Substitutions at the interface of a minibinder with an LEA-2 domain protein

The starting design was a 94-residue minibinder that laid its sixth strand alongside a strand of the target, a late embryogenesis abundant protein LEA-2 subgroup domain-containing protein from Acidobacteriota. Binding was never measured; all structures and outcomes described here are computed predictions.

Target sequence: MLAAVTTAGCRKLPVEPLSLERNMLTVTNQSSRDWRSVEIWLNTYYRVTTSSVPAGGRLQAPLDTFVAGFGQRFDFHRMQVTDLRLTAKLPDGTPFELKKAFEVGGLAGVLGRKP

Starting design: GETKYEATVEVIEYDENDYDDMKTIKVSDPVVYSSEDLKNATLSVTVKNKDGKDKTVSFDLSKLLEYAEEGVTLFIFYDEDNKRLYTVTLKKIN

Predicted structure:
């Protein structure tokens, strides 16, 4: 009996659910359940929302889509990313949360160029 | 078989005086596209501005095909002209 372990696309391997590359956040739902009522918080005060990240789905959000009070948008070129927090609900209504923190000084977010 | 995608659009509504009160509203009926159709597809939605006037926002789905083939299913866009956020979903359905 052969276990069908495929290496194509790395979709069966664990990936970070909150992954940041330059100015692009990728949210990856590798579970078998939809994530509903999704809110993603950047540096505590900046937020983007969506109704669902389907099971097996992947969301991409540029950091400048995150909005704080009075409509201020996150400015990737002037601000360092310090943390990400995702809140959501499973289909049965159970709430859950994911967090990712970054080192002070933004080592993971080193910029190559300004716009 | 030919790969197909169901496309939907949601808008994020918020009160300029209280950005903590954000809501997500579906603003399109689902539309099904084949991968071939996506190469030249534009999806348009009509939303109301705060002054009550209709605004049409269009999304060039052809630019999303490569990402959808790589497994990205949701895309967040900021429309600078309307100052609104949209989620475009391309969900693979076969």
């Amino acid at each position: 009996m052969l276990a069908a372990v495929t290496t194509a696309g790395c979709r069966k391997l664990p990936v970070e659910p909150l992954s940041l590359e330059r100015n692009m956040l990728t949210v990856t739902n590798q579970s078998s359940r939809d994530w509903r009522s999704v809110e993603i918080w950047l540096n505590t005060y900046y937020r983007v929302t969506t109704s669902s990240v389907p099971a097996g789905g992947r969301l991409q959000a540029p950091l400048d889509t995150f909005v704080a009070g009075f409509g201020q948008r996150f400015d990737f070129h002037r601000m360092q990313v310090t943390d990400l927090r995702l809140t959501a609900k499973l289909p049965d209504g159970t709430p859950f949360e994911l967090k990712k923190a970054f080192e002070v000084g933004g080592l993971a977010g080193v910029l190559g160029r300004k716009p | 078989g030919e790969t197909k995608y169901e496309a939907t659009v949601e808008v994020i509504e918020y009160d300029e005086n209280d950005y903590d009160d954000m809501k997500t509203i579906k603003v399109s009926d689902p539309v099904v596209y084949s991968s071939e159709d996506l190469k030249n597809a534009t999806l348009s939605v009509t939303v109301k501005n705060k002054d009550g006037k209709d605004k049409t926002v269009s999304f060039d789905l052809s630019k999303l095909l490569e990402y959808a083939e790589e497994g990205v299913t949701l895309f967040i866009f900021y429309d600078e002209d309307n100052k609104r956020l949209y989620t475009v979903t391309l969900k693979k359905i076969n």

Binder residues T73, L74 and I76 paired with the target backbone at R58 and Q60. Further along, binder Y78 and E80 met target R73, while binder E10 and Y19 reached target S51 and R47, respectively. Each trial was compared with the best design so far, called the template.

1. T73M replaced a binder threonine that lay against target G57 and hydrogen-bonded to the backbone of R58. The substitution was predicted to be harmful and was dropped. The variant could not be placed reliably; a long, nonpolar side chain may have suited this end of the paired strands poorly.

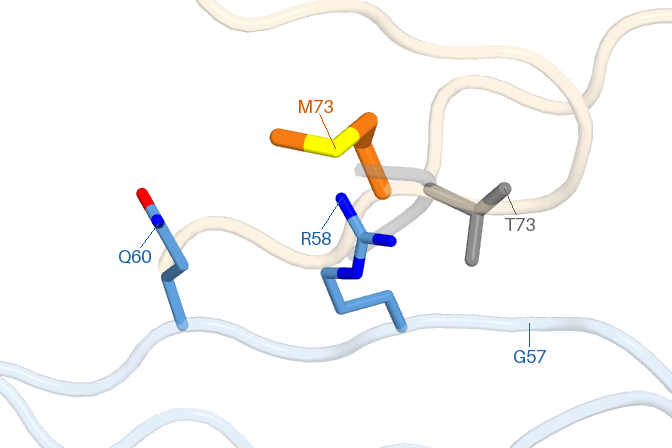
T73M laid onto the template pose, with the old side chain gray, the new one orange and target G57, R58 and Q60 blue. Dashes in these pictures mark polar contacts in a single prediction; the text counts only contacts that most of the models share.

2. G71E altered a binder loop glycine that only grazed target R58. It was predicted to be very harmful, leaving no dependable pose. The loop may need the flexibility of glycine to lead into the sixth strand.

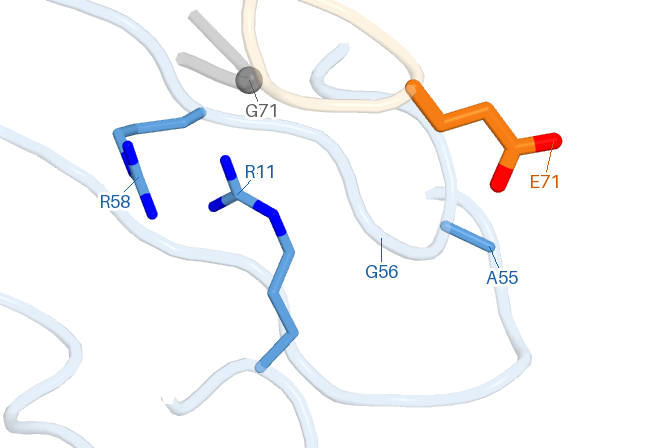
G71E laid onto the template pose, near target R11, A55, G56 and R58.

3. In the sixth strand, L74S exchanged a leucine that packed against target P54 and L59 and paired with R58 and Q60. Predicted to be very helpful, it entered the template. Serine kept the pairing and the L59 contact but no longer reached P54. Nearby, binder V72 took over backbone pairing with target R58 from T73, and binder Y67 gained a hydrogen bond to R58 as E70 lost one. This rearrangement may have mattered more than serine itself.

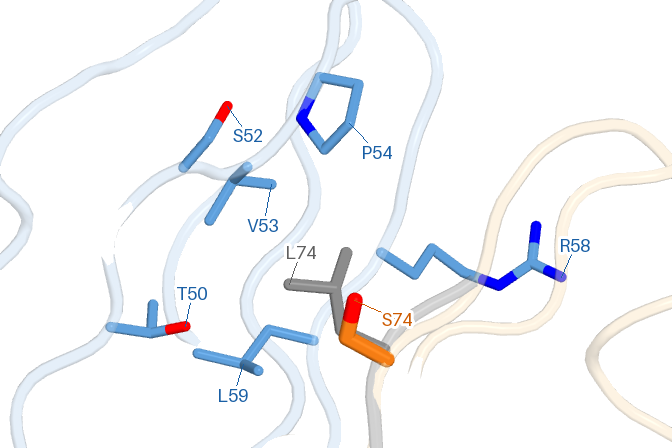
L74S among target T50, P54, R58 and L59.

4. Y78L replaced a tyrosine of the same strand that rested on target T65, V67 and R73. The substitution was predicted to be helpful and was carried forward with L74S. Leucine kept those partners, while binder E16 gained contact with target G69 and G71, including a hydrogen bond to the G71 backbone. The smaller hydrophobic side chain perhaps let the E16 loop settle closer.

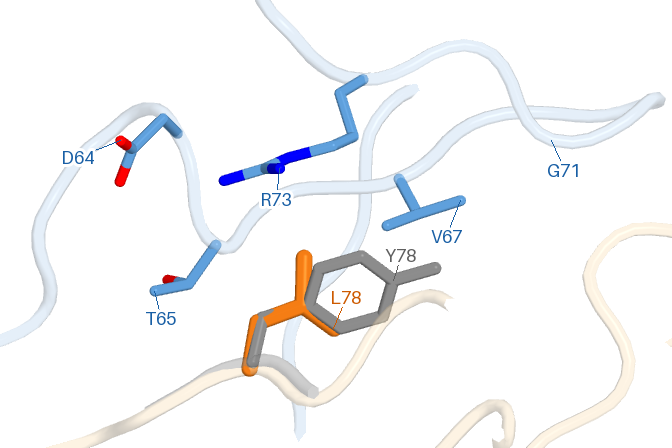
Y78L beside target T65, V67, G71 and R73.

5. Binder V72, which touched target P54 and paired with the R58 backbone, was changed by V72P. This was predicted to be harmless but no improvement, so the template stood. Proline kept both interactions and reached target G57. A new salt bridge from binder E70 to target R58 may have offset contacts lost by binder E16.

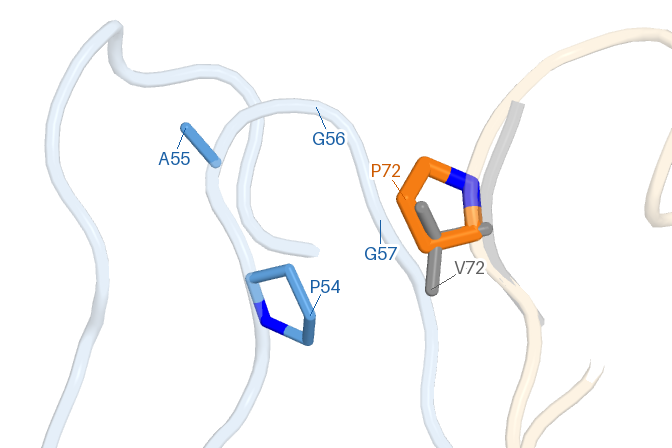
V72P beside target P54, A55, G56 and G57.

6. E80A removed a binder loop glutamate that formed a salt bridge with target R73. The predicted effect was very harmful. Alanine scarcely reached the arginine, and binder E16 and N17 lost hydrogen bonds to the target backbone, suggesting that the charge pair secured this end of the interface.

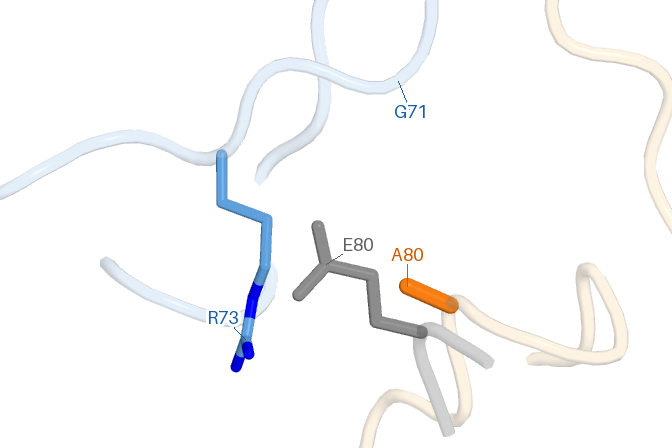
E80A near target G71 and R73.

7. E70R reversed the charge of a binder loop residue in marginal contact with target R58. It was predicted to be strongly harmful. The new residue bonded to R58 through its backbone, but strand pairing shifted from binder V72 to T73, and binder N17 lost its bond to target F70. Repulsion between the arginines may have contributed.

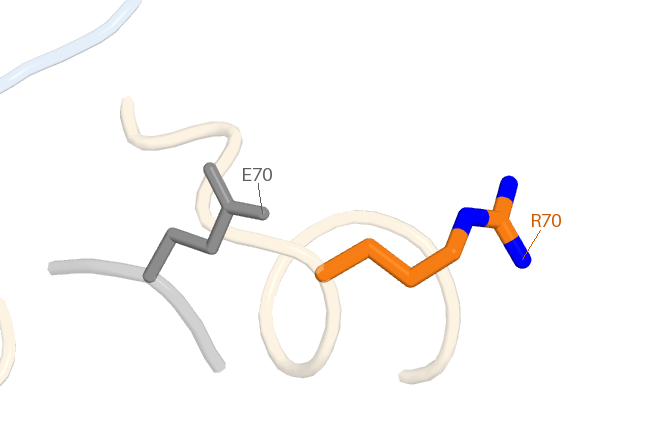
E70R, with the template laid onto the new pose and no target residue close enough to be drawn.

8. T73D placed an acid where the binder's threonine now only brushed target R58 and Q60. The prediction was of a very harmful change. Aspartate made little contact with R58, and binder E16 lost its hydrogen bond to target G71. These small differences did not explain the result, although both aspartate and methionine lack the β-branching that suits threonine to strands.

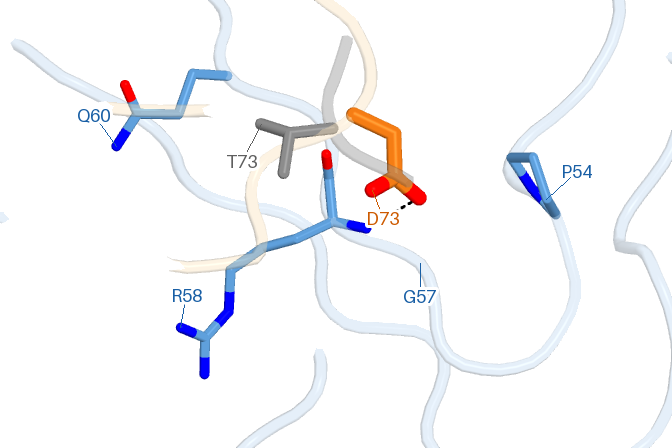
T73D near target P54, G57, R58 and Q60.

9. L78M exchanged the binder leucine lying on target T65, V67 and R73. It was predicted to be highly harmful. Methionine touched the same residues, but the binder shifted on the target. Since leucine also outperformed tyrosine, the site seemed to prefer a compact, branched side chain.

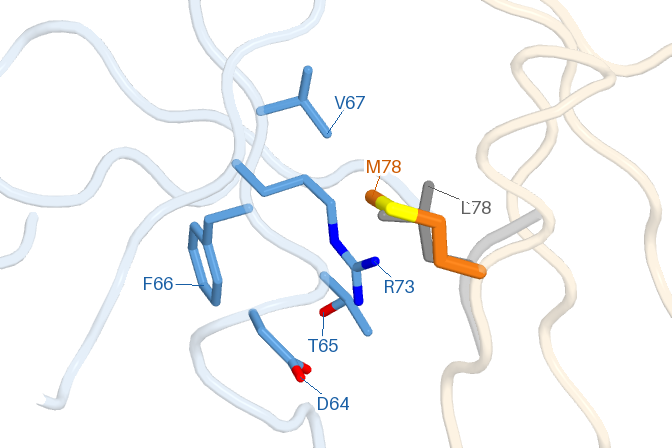
L78M beside target T65, V67 and R73.

10. Y19P replaced a binder loop tyrosine that packed against target W41 and R47 and hydrogen-bonded to the Y45 backbone. The substitution was predicted to be harmless, without displacing the template. Of the tyrosine's contacts, proline retained only a backbone hydrogen bond to R47, and binder E16 also lost contacts. The aromatic ring therefore appeared dispensable.

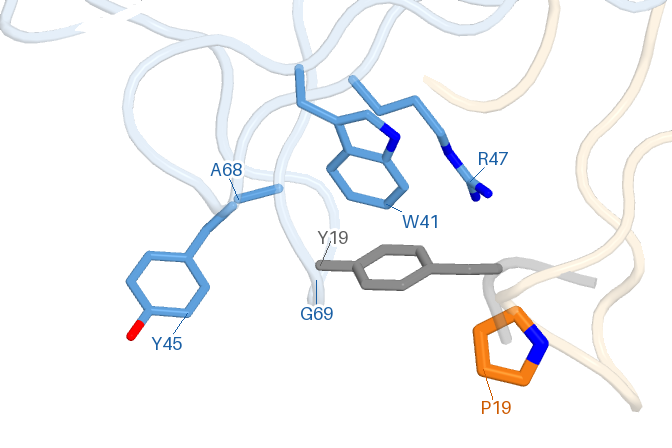
Y19P near target W41, Y45 and R47.

11. In the binder's sixth strand, F75N exchanged a phenylalanine that leaned on target Q60. This was predicted to be very harmful. The binder adopted a different pose, in which asparagine hydrogen-bonded to target T49. The large hydrophobic ring may have helped hold the strand in its pairing position.

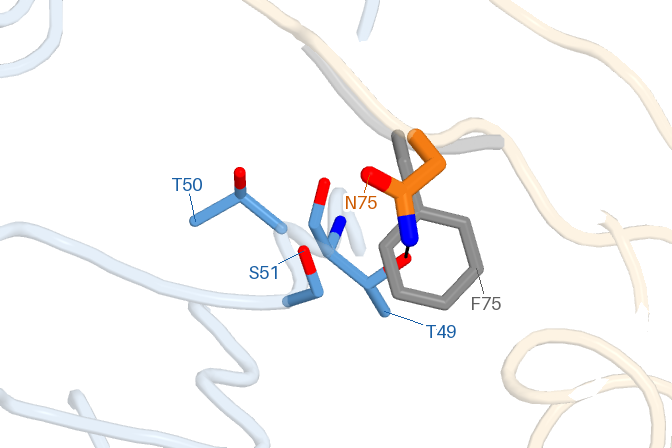
F75N, with the template laid onto the new pose, near target T49, T50 and S51.

12. Y19E returned to the binder tyrosine that contacted target W41, Y45 and R47. Its predicted effect was neutral, and tyrosine was retained. Glutamate still lay against W41 and kept the backbone hydrogen bond to R47. As with proline, the main chain seemed to supply what this position needed.

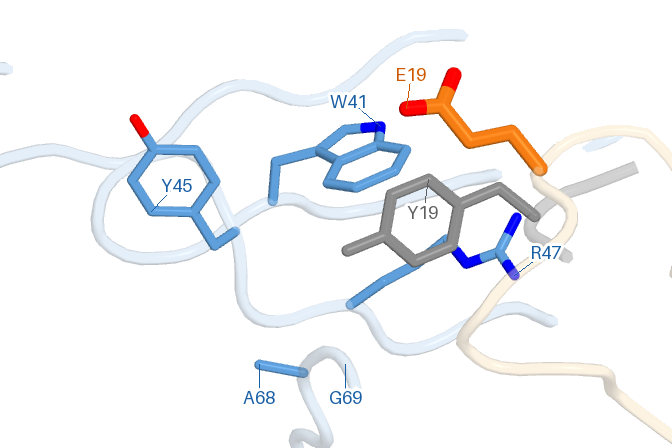
Y19E near target W41, Y45 and R47.

13. E10I altered a glutamate in the binder's first strand that hydrogen-bonded to the side chain and backbone of target S51. Predicted to be severely harmful, it gave no trustworthy placement. An isoleucine side chain cannot accept hydrogen bonds, so a polar anchor was probably lost.

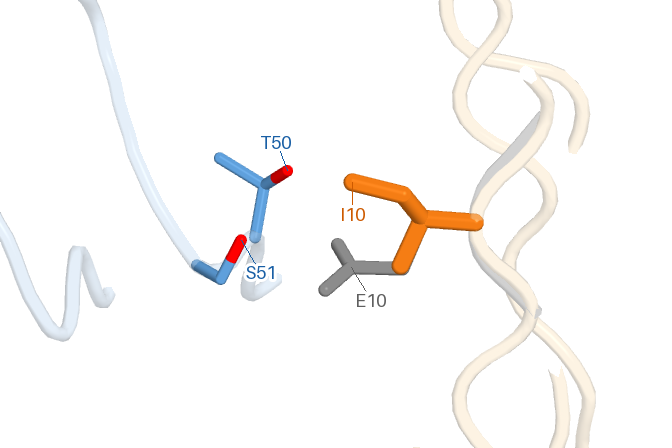
E10I laid onto the template pose, beside target T50 and S51.

14. S74L restored leucine where the binder's serine touched target L59 and paired with R58 and Q60. The reversal was predicted to be harmless, with no gain, and serine stayed. Leucine kept these contacts and regained target P54. The contacts did not explain the contrast with trial 3; with binder L78 present, serine's advantage had apparently disappeared.

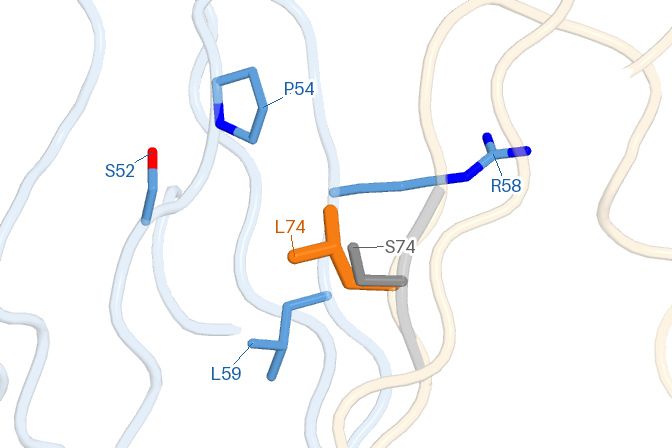
S74L among target S52, P54, R58 and L59.

15. E16H changed a binder loop glutamate that lay along target G69, F70 and G71 and bonded to the G71 backbone. It was predicted to make little difference and was not adopted. Histidine packed against target V67 and G71 without that hydrogen bond, implying that the bond was not essential.

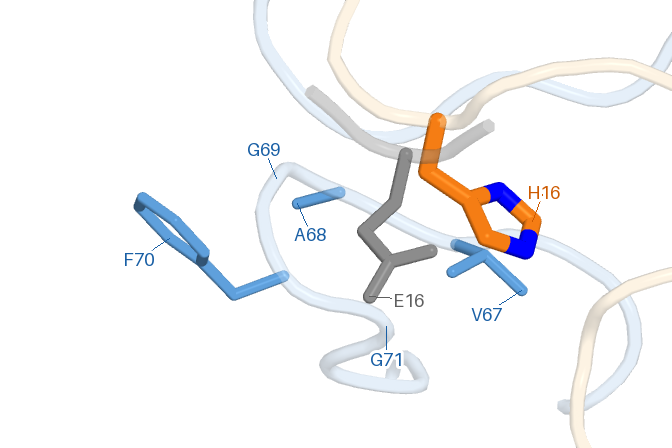
E16H beside target V67, G69, F70 and G71.

16. I76E introduced a charge at a binder isoleucine that paired with target Q60 and nestled among V48, L59, A61 and T65. The substitution was predicted to be very harmful, and no reliable complex emerged. Burying a carboxylate in this largely nonpolar patch was probably too costly.

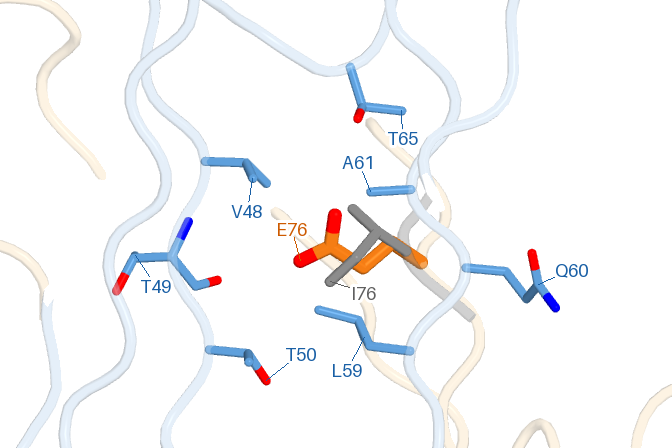
I76E laid onto the template pose, among target V48, L59, A61 and T65.

17. I76A shortened the same isoleucine, seated on target V48, L59, A61 and T65, to a methyl side chain. This was also predicted to be very harmful, and the pose was again uncertain. Together with I76E, it suggested that the patch required hydrophobic bulk as well as an absence of charge.

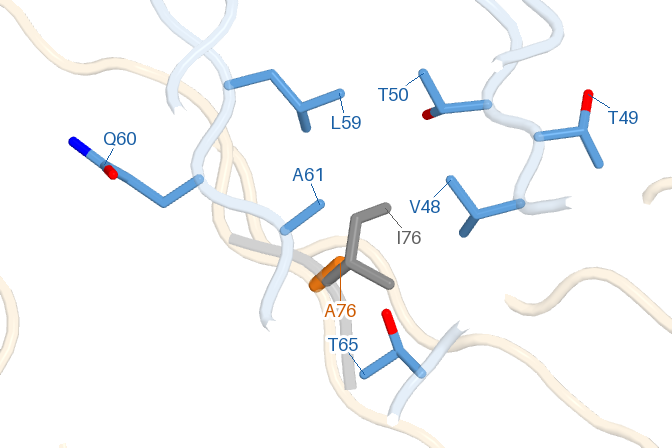
I76A laid onto the template pose, among target V48, L59, A61 and T65.

The best design overall was L74S/Y78L, which was predicted to be far better than the starting design and had a confidently modelled interface.

Final design: GETKYEATVEVIEYDENDYDDMKTIKVSDPVVYSSEDLKNATLSVTVKNKDGKDKTVSFDLSKLLEYAEEGVTSFIFLDEDNKRLYTVTLKKIN

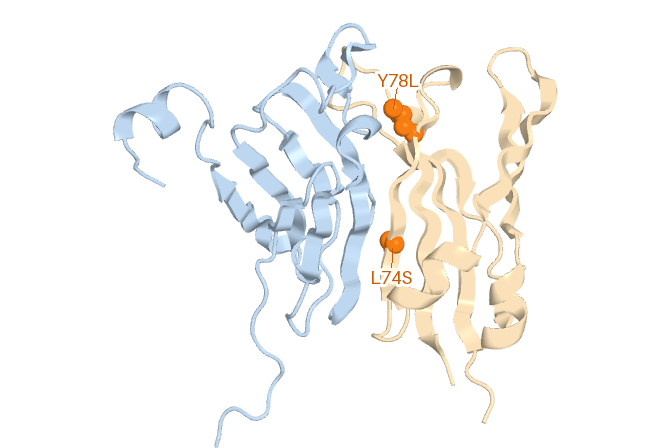
The final complex, with the target pale blue, the binder pale orange and the L74S/Y78L side chains as orange spheres.

The predictions favored a binder strand paired with the target backbone at R58 and Q60, carrying a bulky hydrophobic residue at position 76 against target V48, L59 and A61, and leucine at 78 against target T65, V67 and R73. They also favored glutamates at binder positions 10 and 80, directed at target S51 and R73. Binder positions 16, 19 and 72 tolerated the alternatives tried, and 74 accepted serine or leucine once L78 was present. The changes to avoid in the binder were shrinking or charging I76, placing methionine at 78, removing either anchoring glutamate, and making position 70 positive. Binder G71, T73 and F75 were also best left in place, despite their modest direct contact with the target.